The starting design was a 67-residue helical minibinder against a cytosolic protein from Bacillaceae.

Target sequence: MGFRDVIVFISSNRTETREAHQNDQLKTRYYKGSKEKVMEAVEHLIKKNGFHVKRAELERGEIIGQQQKGTKQLIIATVITVRPFKTAVDFSISTDSLLPTDFGKSKKQVISFYEQLDKTLTFIGTGIGDELL

Starting design: MEEFFRLFREVERMIRRGGFDEEAVEKLFSALEEIARQFPGDERFLLFRALGSLRRIFLFRYFSAEN

Backbone model:
């Protein structure tokens, strides 16, 4: 497979998860459930944590939320099915501030979102997309 | 698969440069998704995973420009 990594725009105000992340807490997490059920759980979680959902597109498995109270933040969740009822969830959270860093705020929020999602859905593993094939 | 990565790299460059036409980029993403669907399940998942990563960057850039 001739595939290269996507170039990521590095920012200390932005945290993104990925399959082979160097921080285990930021690796892509996998859940037992349909795309629709996982999307519903992720959307509910985003709303519960004070984000307004700007867009939710089931076909692409995308949810975009924005937090406007206090420090502005953008969350993007992607939900991708590996197999029936085995579904990957990725997050990207960024903070819009005057400072060049959010002092780890977006990182802590991603970790918290995964922890909350783990309580709602059946967690299968992290960074195991290739193993689930 | 050469077709997928050729178009993927083109979209990646458009996003990196900035100043992109959102509608045009979305059409290119749709084309990439259609190409990816032509592959068997294992390869399809890997291509959609790559697309997901690029889409999160695109959406970040697009919605940050609105804020």
């Amino acid at each position: 497979m001739g595939f290269r990594d996507v170039i990521v725009f590095i920012s200390s105000n932005r945290t993104e998860t990925r399959e082979a992340h160097q921080n285990d807490q930021l690796k892509t997490r996998y859940y037992k459930g349909s795309k629709e059920k996982v999307m519903e759980a992720v959307e509910h979680l985003i709303k519960k944590n004070g984000f307004h959902v700007k867009r939710a597109e089931l076909e692409r498995g995308e949810i975009i939320g924005q937090q406007q109270k206090g420090t502005k933040q953008l969350i993007i969740a992607t939900v991708i099915t590996v197999r029936p009822f085995k579904t990957a969830v990725d997050f990207s959270i960024s903070t819009d501030s005057l400072l060049p860093t959010d002092f780890g705020k977006s990182k802590k929020q991603v970790i918290s979102f995964y922890e909350q999602l783990d309580k709602t859905l059946t967690f299968i593993g992290t960074g195991i997309g290739d193993e689930l094939l | 698969m050469e077709e997928f990565f050729r178009l993927f790299r083109e979209v990646e460059r458009m996003i990196r440069r900035g100043g992109f036409d959102e509608e045009a980029v979305e059409k290119l993403f749709s084309a990439l998704e259609e190409i990816a669907r032509q592959f068997p399940g294992d390869e399809r998942f890997l291509l959609f995973r790559a697309l997901g990563s690029l889409r999160r960057i695109f959406l970040f850039r697009y919605f940050s420009a609105e804020n």

All structures and outcomes here were computed, and none was tested by experiment.

The binder's third helix lay across the target's strands. Near one end, binder Phe45 sat among target Tyr30, Ile80, Val82, Gly129 and Leu133. Midway, binder Arg56 hydrogen-bonded to target Thr78, and farther along, binder Leu59, Phe60 and Phe63 covered a patch including target Ile64, Leu74 and Ser94. The second helix added salt bridges to target Arg55, Glu59 and Arg60.

## Variant 1: Phe5Thr + Ile15Phe

These first-helix swaps scored far below the starting design. Binder position 5 had no stable target contact in either form, while the new Phe15 reached target Phe3. Elsewhere, binder Arg56 lost touch with target Asp90 and Ser92. Removing Phe5 may have disturbed the binder's own fold, but the contacts did not settle the cause.

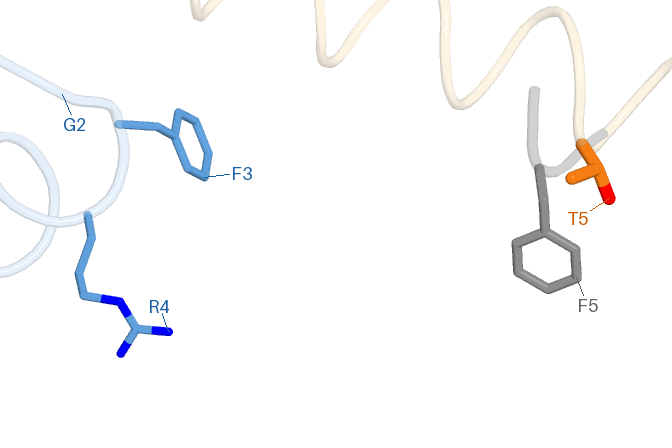
Phe5Thr is shown with target Gly2, Phe3 and Arg4, the old side chain in gray, the new in orange and the target residues in blue. Each close-up shows one of several predicted models, with close polar atoms joined by dashes; the text goes by what most predictions agree on, which may be fewer bonds.

## Variant 2: Leu54Trp + Arg61Ser

Predicted binding was weaker than at the start. Binder Leu54 had grazed target Val6, and binder Arg61 had rested against target Phe9. Neither replacement held a contact, so the bulk of tryptophan apparently did nothing to make up for the short reach of serine.

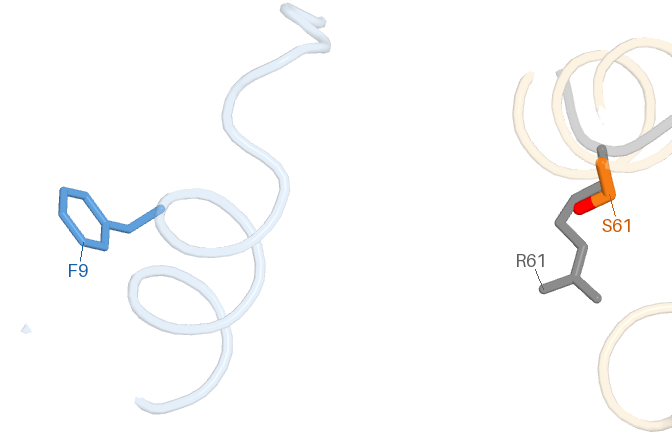
Arg61Ser is shown with target Phe9.

## Variant 3: Phe45Leu + Arg56Asn

This pair scored far below the starting design, and the binder could not be placed reliably. It removed both the ring in the hydrophobic patch around target Ile80 and the long side chain that reached target Glu16 and Thr78. Either loss could have been responsible.

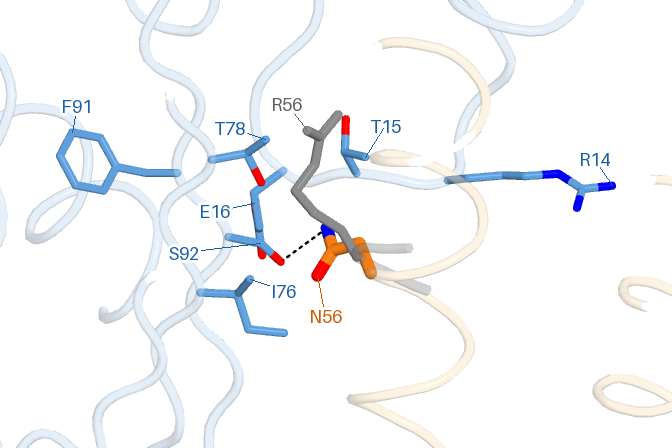
Arg56Asn is shown with target Glu16, Ile76, Thr78 and Ser92.

## Variant 4: Arg9Ser + Phe45Leu

Predicted binding was again far weaker, with no dependable binding arrangement. Binder Arg9 had made no lasting target contact, which cast suspicion on the smaller side chain at position 45, although an effect of serine on the first helix could not be excluded.

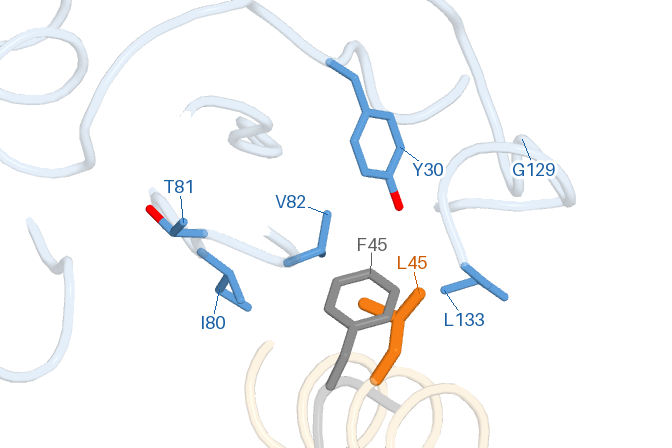
Phe45Leu is shown with target Tyr30, Ile80, Val82 and Leu133.

## Variant 5: Arg16Ala + Arg56Ser

The variant scored far below the start, which remained the current lead. Its position on the target was uncertain. Binder Arg16 had only brushed target Phe9, so losing the salt bridge, hydrogen bond and packing of binder Arg56 seemed the likelier cause.

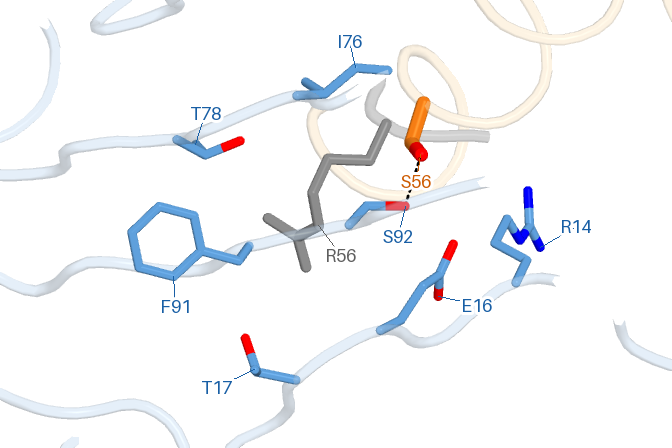
Arg56Ser is shown with target Glu16, Ile76, Thr78 and Ser92.

## Variant 6: Ile57Asp + Phe60His

Predicted binding was stronger, and this variant became the current lead. Binder position 57 traded a hydrophobic contact with target Ile7 for a salt bridge to target Arg14. Binder His60 kept the old ring's contacts with target Arg14 and Ser94, added target Leu74, Ile76, Ser92 and Ile93, and hydrogen-bonded to both serines, including the Ser92 backbone. Polar partners appeared to suit this charged, hydroxyl-bearing patch, though neither swap was tested alone.

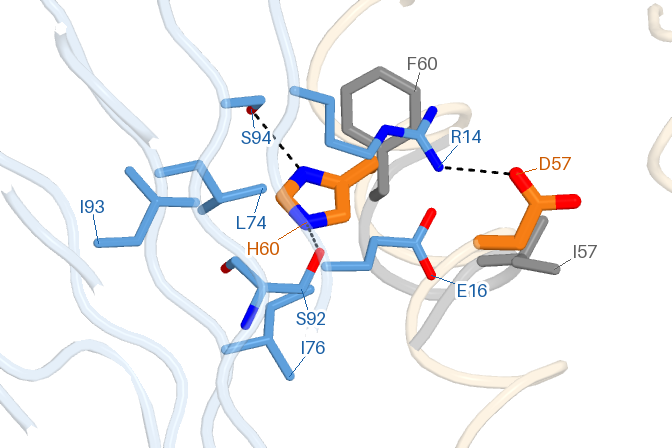
Phe60His and Ile57Asp are shown with target Arg14, Ile76, Ser92 and Ser94.

## Variant 7: Asp42Ala + Phe63Trp + Ser64Arg

The trio scored above the current lead and was carried forward with the previous pair. Binder Phe63 had touched target Lys54, Ile64 and Leu74. Tryptophan kept Leu74 and spread instead over target Lys72, Gln73, Ser94, Thr95 and Asp96. Binder Ala42 gave up a salt bridge to target Arg83 but stayed against target Leu133, while binder Arg64 made only glancing contacts. The broader ring was a plausible, unproven source of the gain.

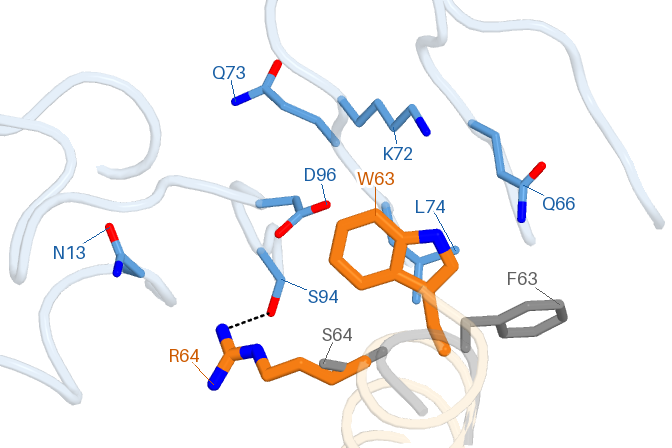
Phe63Trp and Ser64Arg are shown with target Asn13, Lys72, Leu74 and Asp96.

## Variant 8: Phe48Val + Trp63Ala

Against the new lead, predicted binding was weaker. Binder Val48 still met target Ile80, as phenylalanine had, but binder Ala63 retained only a faint touch on target Leu74. The lost tryptophan surface probably mattered more.

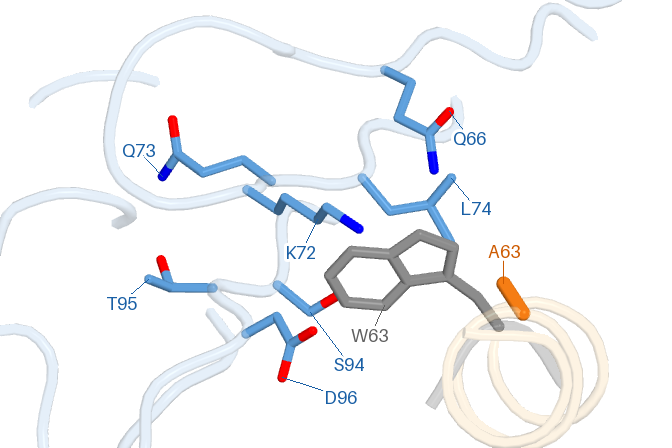
Trp63Ala is shown with target Lys72, Gln73, Leu74 and Asp96.

## Variant 9: Ala42Val + Arg55Trp + Trp63Asn

This combination scored far below the current lead and gave no trustworthy placement. It removed the binder's large ring at 63 and its salt bridge from position 55 to target Glu62, and put valine, a poor helix former, at 42. Their effects could not be separated.

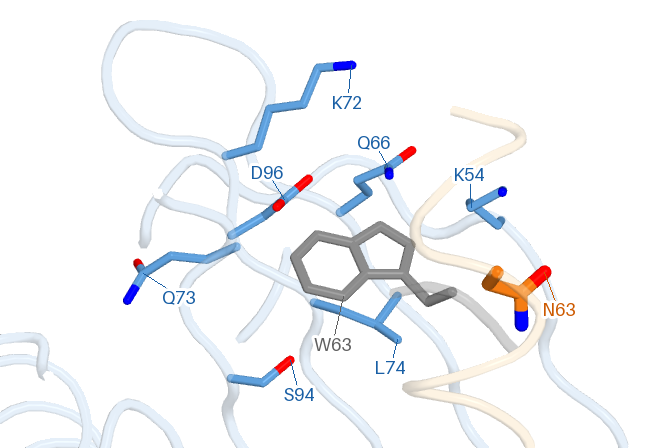
Trp63Asn is shown with target Lys72, Gln73, Leu74 and Ser94.

## Variant 10: Arg37Gln + Leu59Arg + Arg61Lys

Predicted binding was essentially unchanged, and the lead stayed. Like leucine, binder Arg59 lay against target Ile64 and Ile76. It also paired with target Glu62 but approached the positive target Arg55 and Arg60, so attraction and repulsion may have cancelled. Binder Gln37 dropped a marginal contact with target Glu59, and binder Lys61 no longer placed a positive charge beside target Arg14.

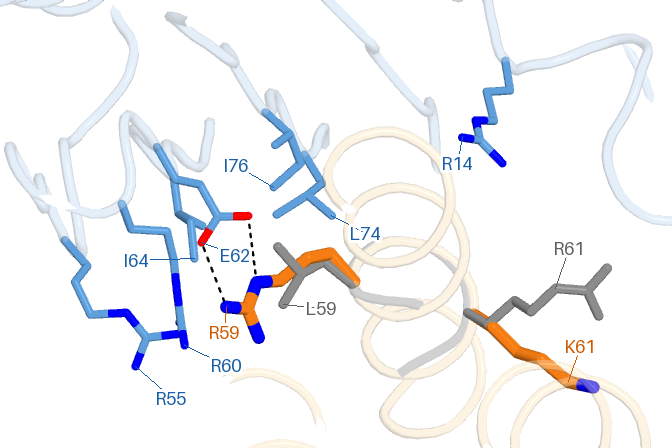
Leu59Arg and Arg61Lys are shown with target Arg14, Glu62, Ile64 and Ile76.

## Variant 11: Phe29Tyr + Glu33Leu + Arg49Tyr

These swaps scored below the current lead. Binder Tyr29 and Leu33 both leaned on target Arg60, but the salt bridge from position 33 was gone. Binder Tyr49 replaced salt bridges to target Glu19 and Asp130 with hydrogen bonds to target Thr28 and the Glu19 backbone. Neutral contacts apparently did not repay the lost charge pairs.

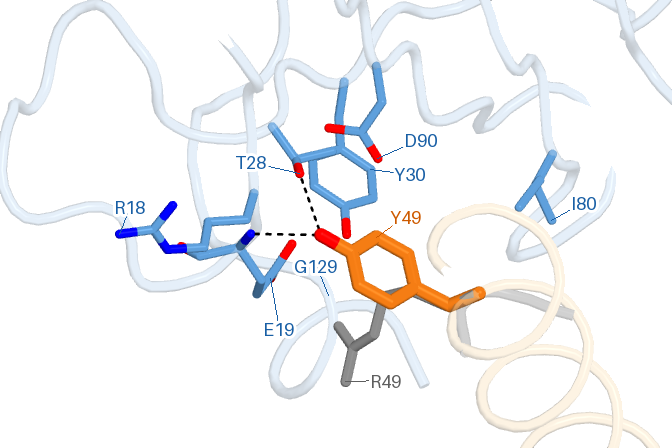
Arg49Tyr is shown with target Glu19, Thr28 and Tyr30.

## Variant 12: Phe45Tyr + Arg49Phe

Predicted binding weakened. Of the contacts made by binder Phe45, tyrosine kept only target Val82, perhaps because its hydroxyl fitted the hydrophobic patch poorly. Binder Phe49 settled against target Ile80, Val82 and Ala88, leaving behind the arginine's acidic partners, and binder Phe48 lost its hold on target Ile80.

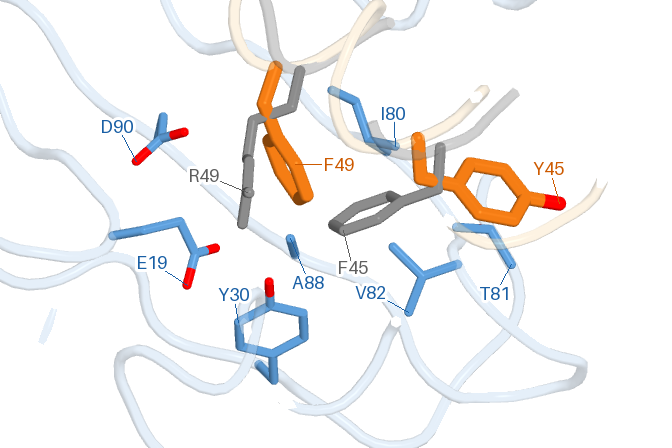
Arg49Phe and Phe45Tyr are shown with target Glu19, Tyr30, Ile80 and Val82.

## Variant 13: Arg56Gly + Arg61Lys

The pair scored below the current lead. Binder Gly56 merely skimmed target Arg14, losing the arginine's contacts with target Ile76, Thr78 and Asp90. Glycine also tends to loosen helices. Since Arg61Lys had appeared in a variant that scored level, position 56 was the likelier cause, although the drop was smaller than in the earlier variants that replaced it.

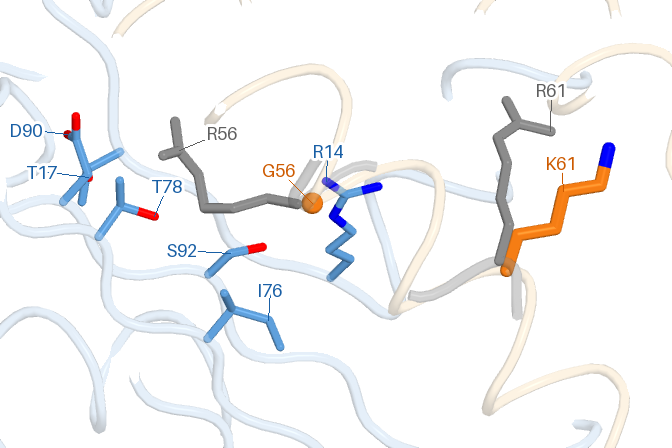
Arg56Gly and Arg61Lys are shown with target Arg14, Ile76, Thr78 and Asp90.

## Variant 14: Glu33Tyr + Phe45Leu

Weaker predicted binding followed these swaps. This time a binder with Leu45 could be placed, and the leucine reached target Val82 and Leu133 but missed Tyr30, Ile80 and Gly129, suggesting that it underfilled the patch. Binder Tyr33 touched target Arg60 without a salt bridge, and binder Arg49 lost its pairing with target Glu19.

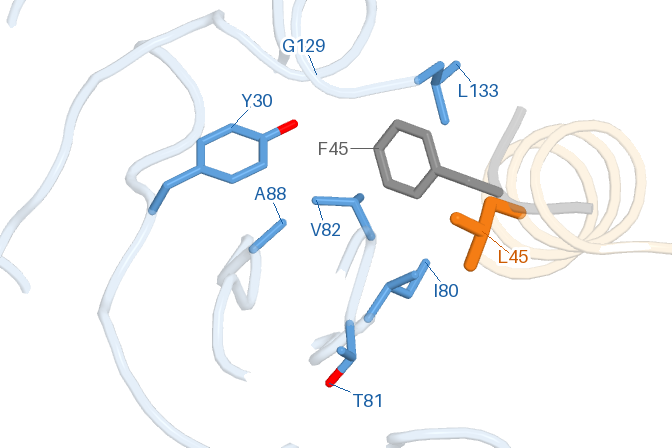
Phe45Leu is shown with target Tyr30, Ile80, Val82 and Leu133.

## Variant 15: Phe29Leu + Arg55Tyr + Asp57Ala

This variant scored far below the current lead. Binder Tyr55 stayed against target Arg60 and Glu62 but could form no salt bridge, and binder Ala57 let go of target Arg14. Binder Leu29 lost only a light contact with target Arg60. The missing charge pairs probably contributed, as may the loss of a hydrogen bond from binder His60 to the target Ser92 backbone.

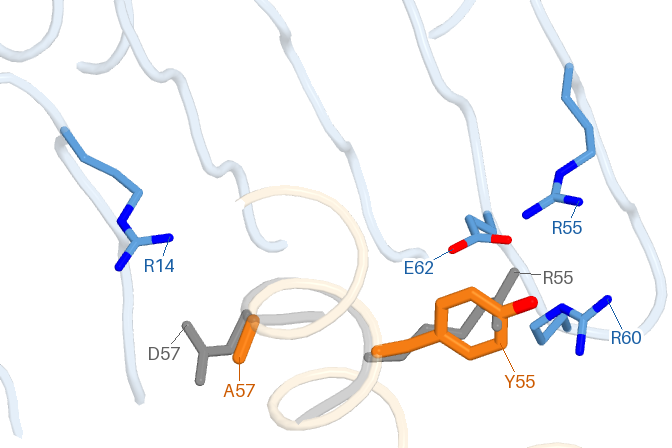
Arg55Tyr and Asp57Ala are shown with target Arg14, Arg55, Arg60 and Glu62.

## Variant 16: Glu33Trp + Arg64Lys

The variant scored about level with the current lead and was not kept. Binder Trp33 exchanged the salt bridge to target Arg60 for packing against target Glu59 and Arg60, while binder Ser30 regained a hydrogen bond to that arginine, possibly an even trade. Binder Lys64 shed contacts that had been slight anyway.

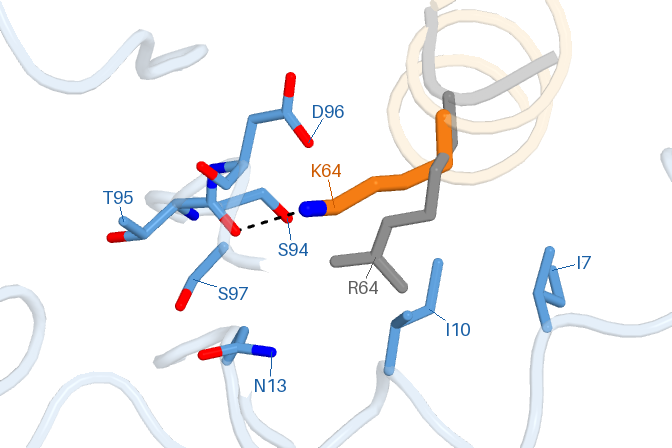
Arg64Lys is shown with target Asn13, Ser94 and Thr95.

## The final design and its lessons

The best design was variant 7, which carried Asp42Ala + Ile57Asp + Phe60His + Phe63Trp + Ser64Arg. It scored far above the start, with a confidently predicted interface.

Final sequence: MEEFFRLFREVERMIRRGGFDEEAVEKLFSALEEIARQFPGAERFLLFRALGSLRRDFLHRYWRAEN

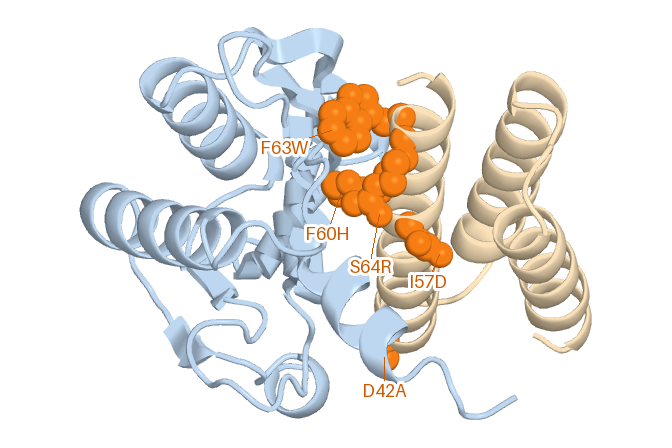
The final complex is shown with the target in pale blue, the binder in pale orange and the side chains changed from the start as orange spheres.

The predictions favored an interface carried by the binder's third helix, although swaps always came in groups, so each position's role remained an inference. They favored phenylalanine at 45 for the hydrophobic patch around target Ile80, arginine at 56 to reach target Thr78, histidine at 60 to hydrogen-bond with target Ser92 and Ser94, and tryptophan at 63 to cover the surface around target Leu74. Complementary charges lay between these: binder Arg49 with target Glu19 and Asp130, binder Arg55 with target Glu62, and binder Asp57 with target Arg14.

Binder positions 33, 37, 59, 61 and 64 tolerated some swaps without gain. The predictions argued against leucine or tyrosine at 45, shorter side chains at 56 or 63, and neutral replacements for the charges at 49, 55 and 57.